The starting design is a 68-residue minibinder with three helices, set against a UPF0098 protein from Nonomuraea glycinis.

Target sequence: MLAMLASTGCTAFFGRSEASEIARINVSSPDLREGKPLPRQHSCKGREGSPALRWSSQPLSKAKSIAIVVDSHTPSTSAVHWVLYNIPATTTELGPDSAESLPEGSSQAKVTSSKVGYEPPCNDKGTYRFSVYTLSARVDVQEGASLSEILKKIADKTIARGRLTVVDIE

Starting design: QNFTEEEVKQLKPIKDRLKKGYDEYKAQGGDEKVLDDLWITYFIISDPDVEDQEKMNAVYRFVKKYGN

Structure prediction before any mutation:
Amino acid sequence: MLAMLASTGCTAFFGRSEASEIARINVSSPDLREGKPLPRQHSCKGREGSPALRWSSQPLSKAKSIAIVVDSHTPSTSAVHWVLYNIPATTTELGPDSAESLPEGSSQAKVTSSKVGYEPPCNDKGTYRFSVYTLSARVDVQEGASLSEILKKIADKTIARGRLTVVDIE
Amino acid sequence: QNFTEEEVKQLKPIKDRLKKGYDEYKAQGGDEKVLDDLWITYFIISDPDVEDQEKMNAVYRFVKKYGN
């Protein structure tokens, strides 16, 4: 209930985070088109797993790692379908099905479904976002870290981001 | 769902409350699935590329799932 959230009080003035400008990076894919449906083969109706992704090179001296987050907004739910983190900062692309063949040194989180890896989108209606984050540090988590712990660390370390958005499933 | 302009204005204090609520509930050993959904909601409403109506829908879905 909203009342439960309202009872926590507000310390936002003292909890002000260090503000930093987040740079924009470009995200593209040979498999996806901005504003178009997710191809069936990369959904739960297919067998090809995660789509390929490409992003702008990271010339920033502070770039230490890359993270990928795939999330969804559907009429009934919000969910996370993929979190891949600790990709080397010099990496600018992932081939198809990279959830099954990870970049060296990278790891995957347990997502909303409790799957570790790419959980294929399965709701025919919704917005699916493929986001790429450039981070100022590697994500340092213990084995078994929760989705929210990993997402929080990604957010805290983000210095650049980009997004490719698809709508609905073919 | 169409939320009024007055309802949408509540997004700013809701964002702060979700962040604080996450920190407090996690410190109490809160349920992992609830914490995940809470942070996902916070993540959405903190995203400048998400429209206010979509942010409100995310908040509403979270409250409906755990507030009833």

The binder's second helix lies at the centre of the interface. Its Asp36 and Trp39, joined by Tyr22 and Lys26 of the first helix, meet the target helix that includes Leu147 through Lys152, while its Ile40 rests on target Val80 in a strand. In the following loop, binder Asp47 and Asp49 pair with target arginines, and from the third helix Arg61 reaches target residues Thr74 to Ser78. All structures and binding effects described here come from computation rather than experiment.

The first candidate, Val63→Leu in the binder's third helix, ranks about level with the start. Valine touches target Met1, whereas leucine finds no lasting partner, which suggests that this contact matters little. The start remains the working design, the best so far and the basis for the next mutation.

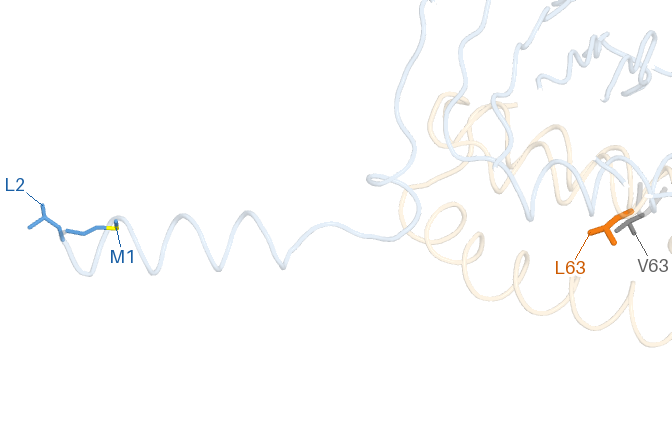
Val63→Leu beside target Met1 and Leu2, with the old side chain in gray, the new in orange and target residues in blue. Dashes in these pictures mark polar contacts in a single prediction; the discussion ignores those that don't recur across predictions.

Glu32→His/Val63→Ile ranks far lower. Glu32, in the second helix, forms a salt bridge with target Lys110 and lies against target Ser146. Neither new residue keeps a steady contact, and the binder shifts. Since position 63 tolerates leucine, the lost charge pair is the likelier cause, though it is not tested alone.

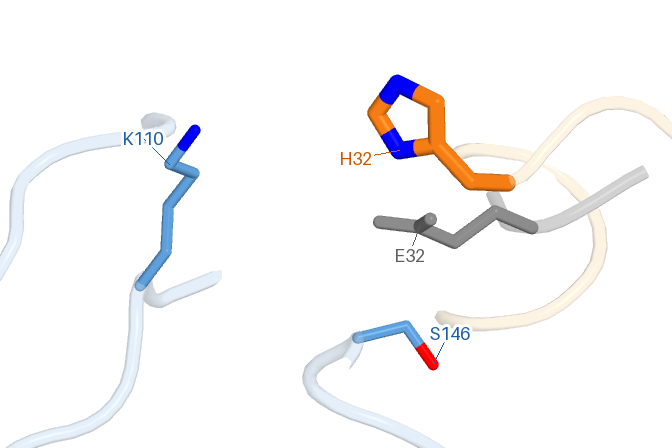
Glu32→His with target Lys110 and Ser146.

With Asp16→Thr/Ile44→Leu, the design ranks higher. Position 16, in the first helix, has no stable contact with the target before or after. In the second helix, Ile44 only grazes target His73, Ser78 and Arg129, while leucine settles against His73. Branching farther from the backbone may help it reach that ring, but the gain belongs to the pair, and both mutations enter the working design.

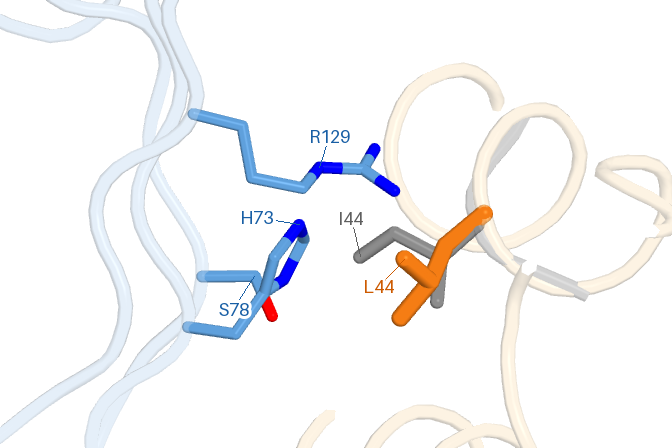
Ile44→Leu among target His73, Ser78 and Arg129.

Lys19→Arg/Glu32→Gln ranks lower than this new working design. In the first helix, Arg19 puts positive charge close to target Lys152, which the original lysine scarcely touches. Gln32 hydrogen-bonds to target Ser146 and Ser148 but gives up the salt bridge to Lys110, and binder Lys33 loses a hydrogen bond to target Ser114. Both mutations plausibly worsen the charge match.

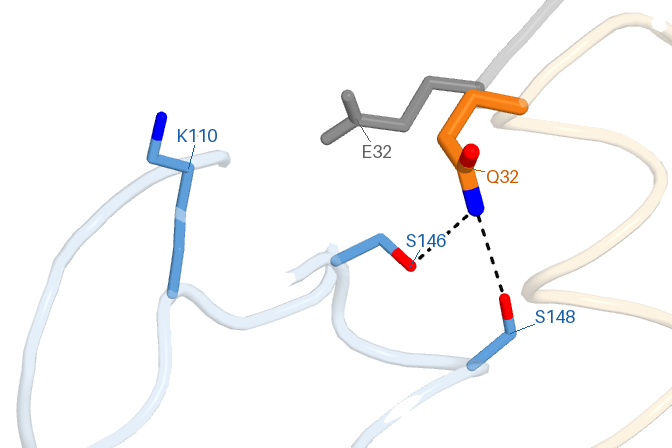
Glu32→Gln with target Lys110, Ser146 and Ser148.

The candidate Asp36→Glu/Glu54→Asp ranks far lower, and the binder can no longer be placed reliably. Asp36 had rested on target Leu147 and hydrogen-bonded to both the backbone and side chain of target Ser148, while Glu54, in the third helix, had only brushed target His73. Both swaps preserve charge, so a reasonable inference is that an extra methylene at position 36 spoils closely fitted hydrogen bonds, although an effect at 54 is not excluded.

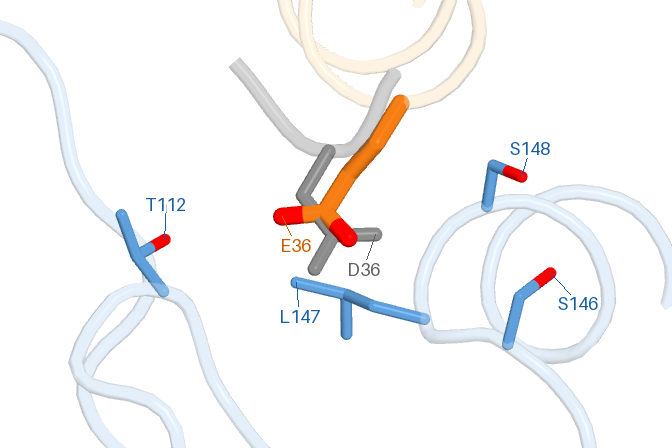
Asp36→Glu near target Thr112, Ser146, Leu147 and Ser148.

In the binder's loop, Pro48→Glu/Asp49→Tyr ranks much lower. Proline had hardly touched target Arg161, and glutamate gains a salt bridge to target Arg129. Tyr49, however, forfeits the aspartate's bridges to target Arg24 and Arg163 and finds no steady substitute. The binder moves, gaining packing along its second helix while Tyr22 and Lys26 lose contacts with target Ser148 and Glu149. Losing proline's rigidity may also contribute.

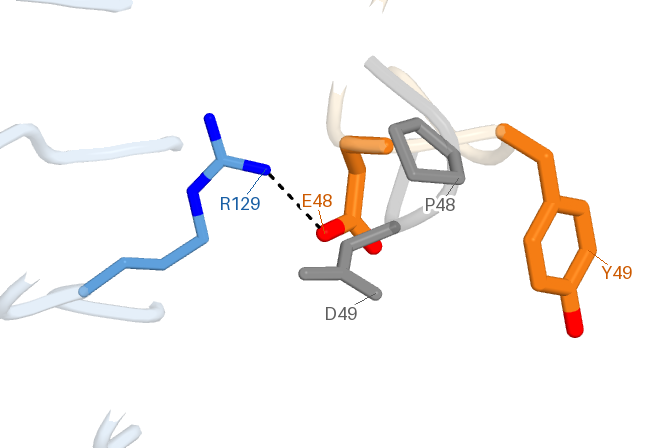
Pro48→Glu/Asp49→Tyr with target Arg129, the old binder superimposed on the new pose.

Glu54→Gln/Arg61→Asp ranks far below the working design. Arg61 lies along target Ser76 and Thr77 and hydrogen-bonds to the target's Thr74 backbone and Ser78. Aspartate, short and unable to donate such bonds, only skims that loop. Gln54 sits more closely against target His73, evidently without compensating.

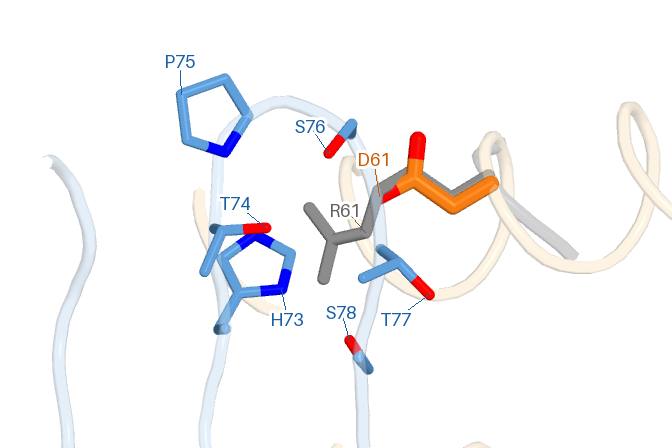
Arg61→Asp beside target residues His73 through Ser78.

Combining Glu32→Trp/Asp47→Ser gives a far lower rank, with no dependable binding geometry. The mutations remove the acids that paired with target Lys110 at one site and with target Arg129 and Arg163 at another. Either loss, or the bulk of tryptophan, could be responsible.

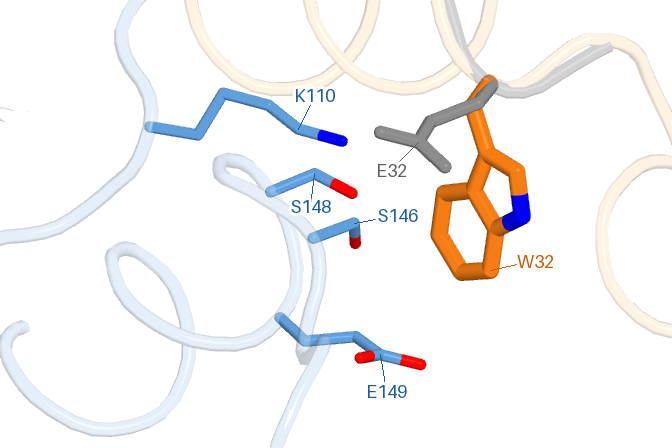
Glu32→Trp overlaid on the earlier design's pose, with target Lys110, Ser146, Ser148 and Glu149.

Leu44→Tyr, made alone, ranks higher. Tyrosine keeps the contact with target His73 and extends to target Arg129. An aromatic ring offers a broad face to the flat imidazole and guanidinium groups, which probably explains the gain. Tyr44 is carried forward.

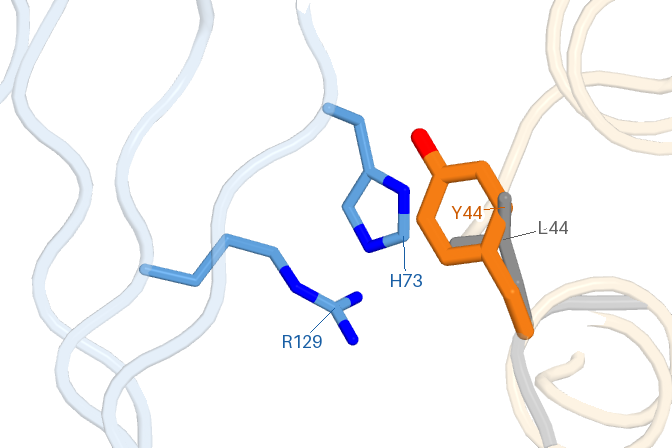
Leu44→Tyr with target His73 and Arg129, the old binder superimposed on the new pose.

At the same position, Tyr44→Asn ranks lower. Asparagine hydrogen-bonds to target His73 and Arg129, and binder Arg61 gains a bond to the same histidine. Yet packing against target Arg129 disappears, as do the salt bridges from binder Asp47 to that arginine and from binder Asp49 to target Arg163. The added hydrogen bonds appear to be worth less than what they displace.

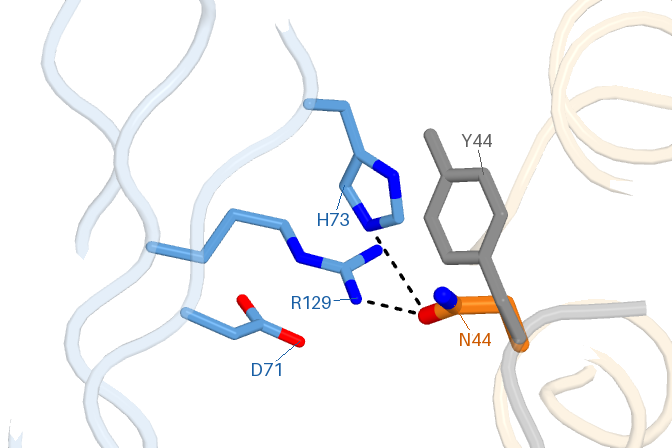
Tyr44→Asn with target Asp71, His73 and Arg129.

Trp39→Tyr/Ile40→His lifts the design to a higher rank. Tyr39 covers the same target residues as tryptophan: Ser148, Leu151 and Lys152. His40 retains isoleucine's contact with target Val80, spreads onto target Asp71, Ser78 and Ala79, and hydrogen-bonds to that aspartate. Binder Phe43 also comes to rest on target Leu151. A ring that both packs and donates a hydrogen bond seems well suited to this partly polar strand surface, though the two mutations are not separated. Both join the working design.

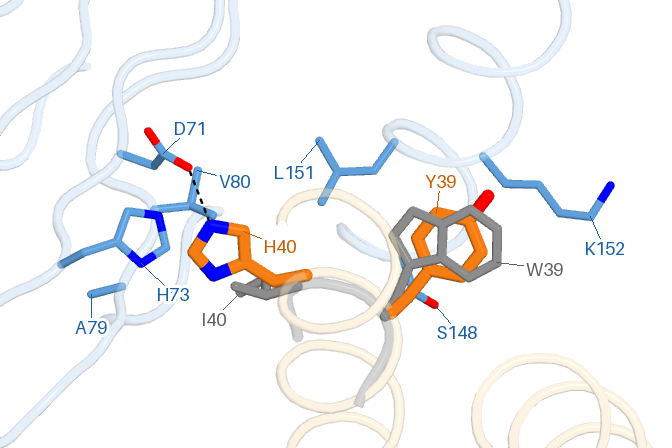
Trp39→Tyr/Ile40→His with target Asp71, His73, Ala79, Val80, Ser148, Leu151 and Lys152.

Arg61→Tyr ranks lower. Tyrosine still engages the target loop, bonding to the backbone of its Pro75 and lying against Pro75 and Ser76, but arginine's bonds to target Thr74 and Ser78 are gone. A long, flexible side chain with several donors apparently fits here better than either a phenol or the earlier acid.

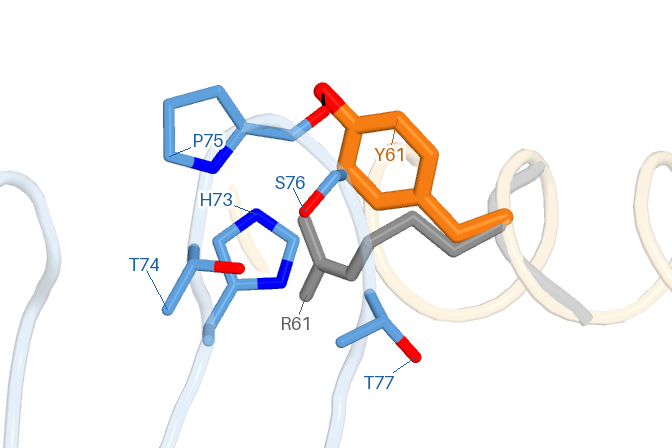
Arg61→Tyr along target His73 through Thr77, the old binder superimposed on the new pose.

The pair His40→Leu/Tyr44→Ile ranks below the working design. Leu40 touches target Ser78, Ala79 and Val80 but cannot hydrogen-bond to target Asp71, and Ile44 reaches target His73 without Arg129. The binder shifts, and its Asp49 loses the bridge to target Arg163. Aliphatic packing alone seems a poorer match for this patch.

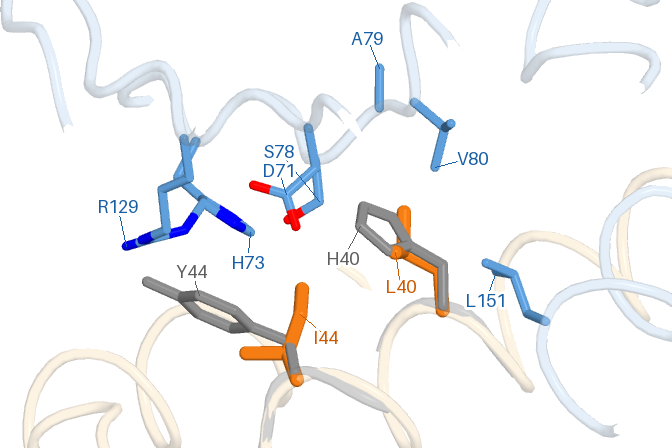
His40→Leu/Tyr44→Ile with target Asp71, His73, Ser78, Ala79, Val80, Arg129 and Leu151.

For His40→Thr/Tyr44→Leu, the rank is likewise lower. Threonine contacts only target Val80, probably being too short to reach target Asp71, and leucine makes only glancing contact with target His73 and Arg129. That arginine trades its salt bridge with binder Asp47 for one with binder Glu54.

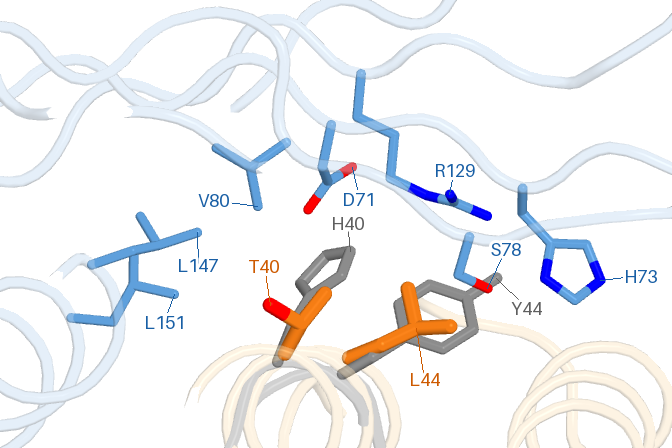
His40→Thr/Tyr44→Leu with target Asp71, His73, Ser78, Val80, Arg129, Leu147 and Leu151.

Tyr22→Ser/Asp47→Thr ranks far lower and leaves the binder's placement uncertain. Tyr22 had both touched and hydrogen-bonded to target Ser148, and Asp47 had paired with target Arg129, Arg161 and Arg163. Small hydroxyl side chains presumably supply neither the reach of the one nor the charge of the other, but the share of each is unknown.

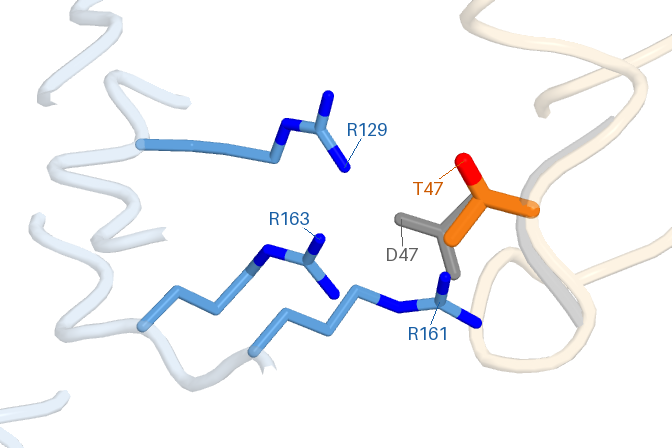
Asp47→Thr overlaid on the earlier design's pose, with target Arg129, Arg161 and Arg163.

The single mutation Tyr39→Asp ranks far lower, and no reliable arrangement of the complex emerges. Tryptophan and tyrosine both cover target Ser148, Leu151 and Lys152. A small carboxylate would leave that surface exposed and put charge beside a leucine, suggesting that broad packing matters more here than an acid near the lysine.

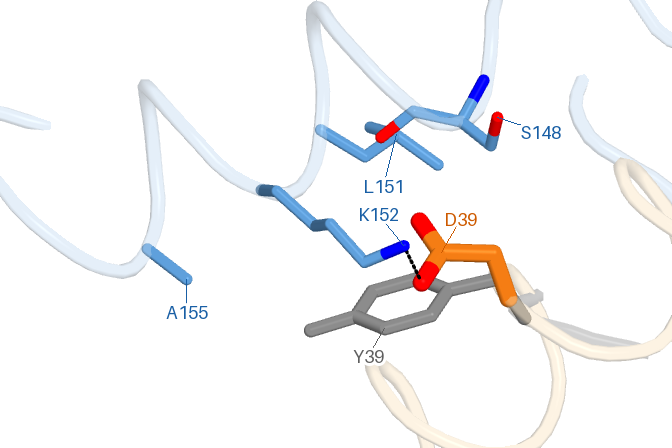
Tyr39→Asp with target Ser148, Leu151, Lys152 and Ala155.

The best design overall therefore carries Asp16→Thr/Trp39→Tyr/Ile40→His/Ile44→Tyr. It ranks far higher than the start, and its interface is predicted with confidence.

Final design: QNFTEEEVKQLKPIKTRLKKGYDEYKAQGGDEKVLDDLYHTYFYISDPDVEDQEKMNAVYRFVKKYGN

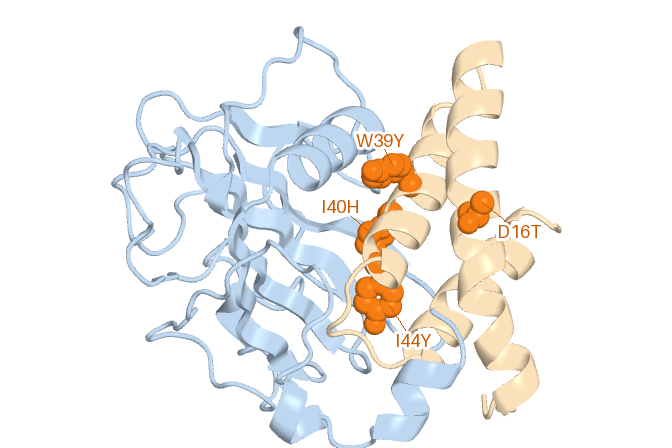
The whole final complex, with the target in pale blue, the binder in pale orange and side chains that differ from the start as orange spheres.

Against this target, the predictions favor a second helix lined with rings. Binder position 39 calls for an aromatic over target Leu151 and Lys152, with Phe43 alongside on target Tyr133, Leu151 and Ala155. Histidine at 40 adds a hydrogen bond to target Asp71, and tyrosine at 44 spans target His73 and Arg129. On the third helix, arginine is preferred at 61 for the target loop around Thr74. Single mutations support the preferences at 39, 44 and 61, while the others rest on paired changes or contacts alone.

Around this core, the predictions favor matched charges and hydrogen bonds: binder Asp47 and Asp49 facing the target's arginines, Glu32 facing target Lys110, Lys26 facing target Glu149, and Tyr22 and the short Asp36 holding target Ser148. They disfavor removing those acids, adding an acid at 39 or 61, and replacing the rings at 40 and 44 with aliphatic or small polar side chains, even when the exchange brings new hydrogen bonds.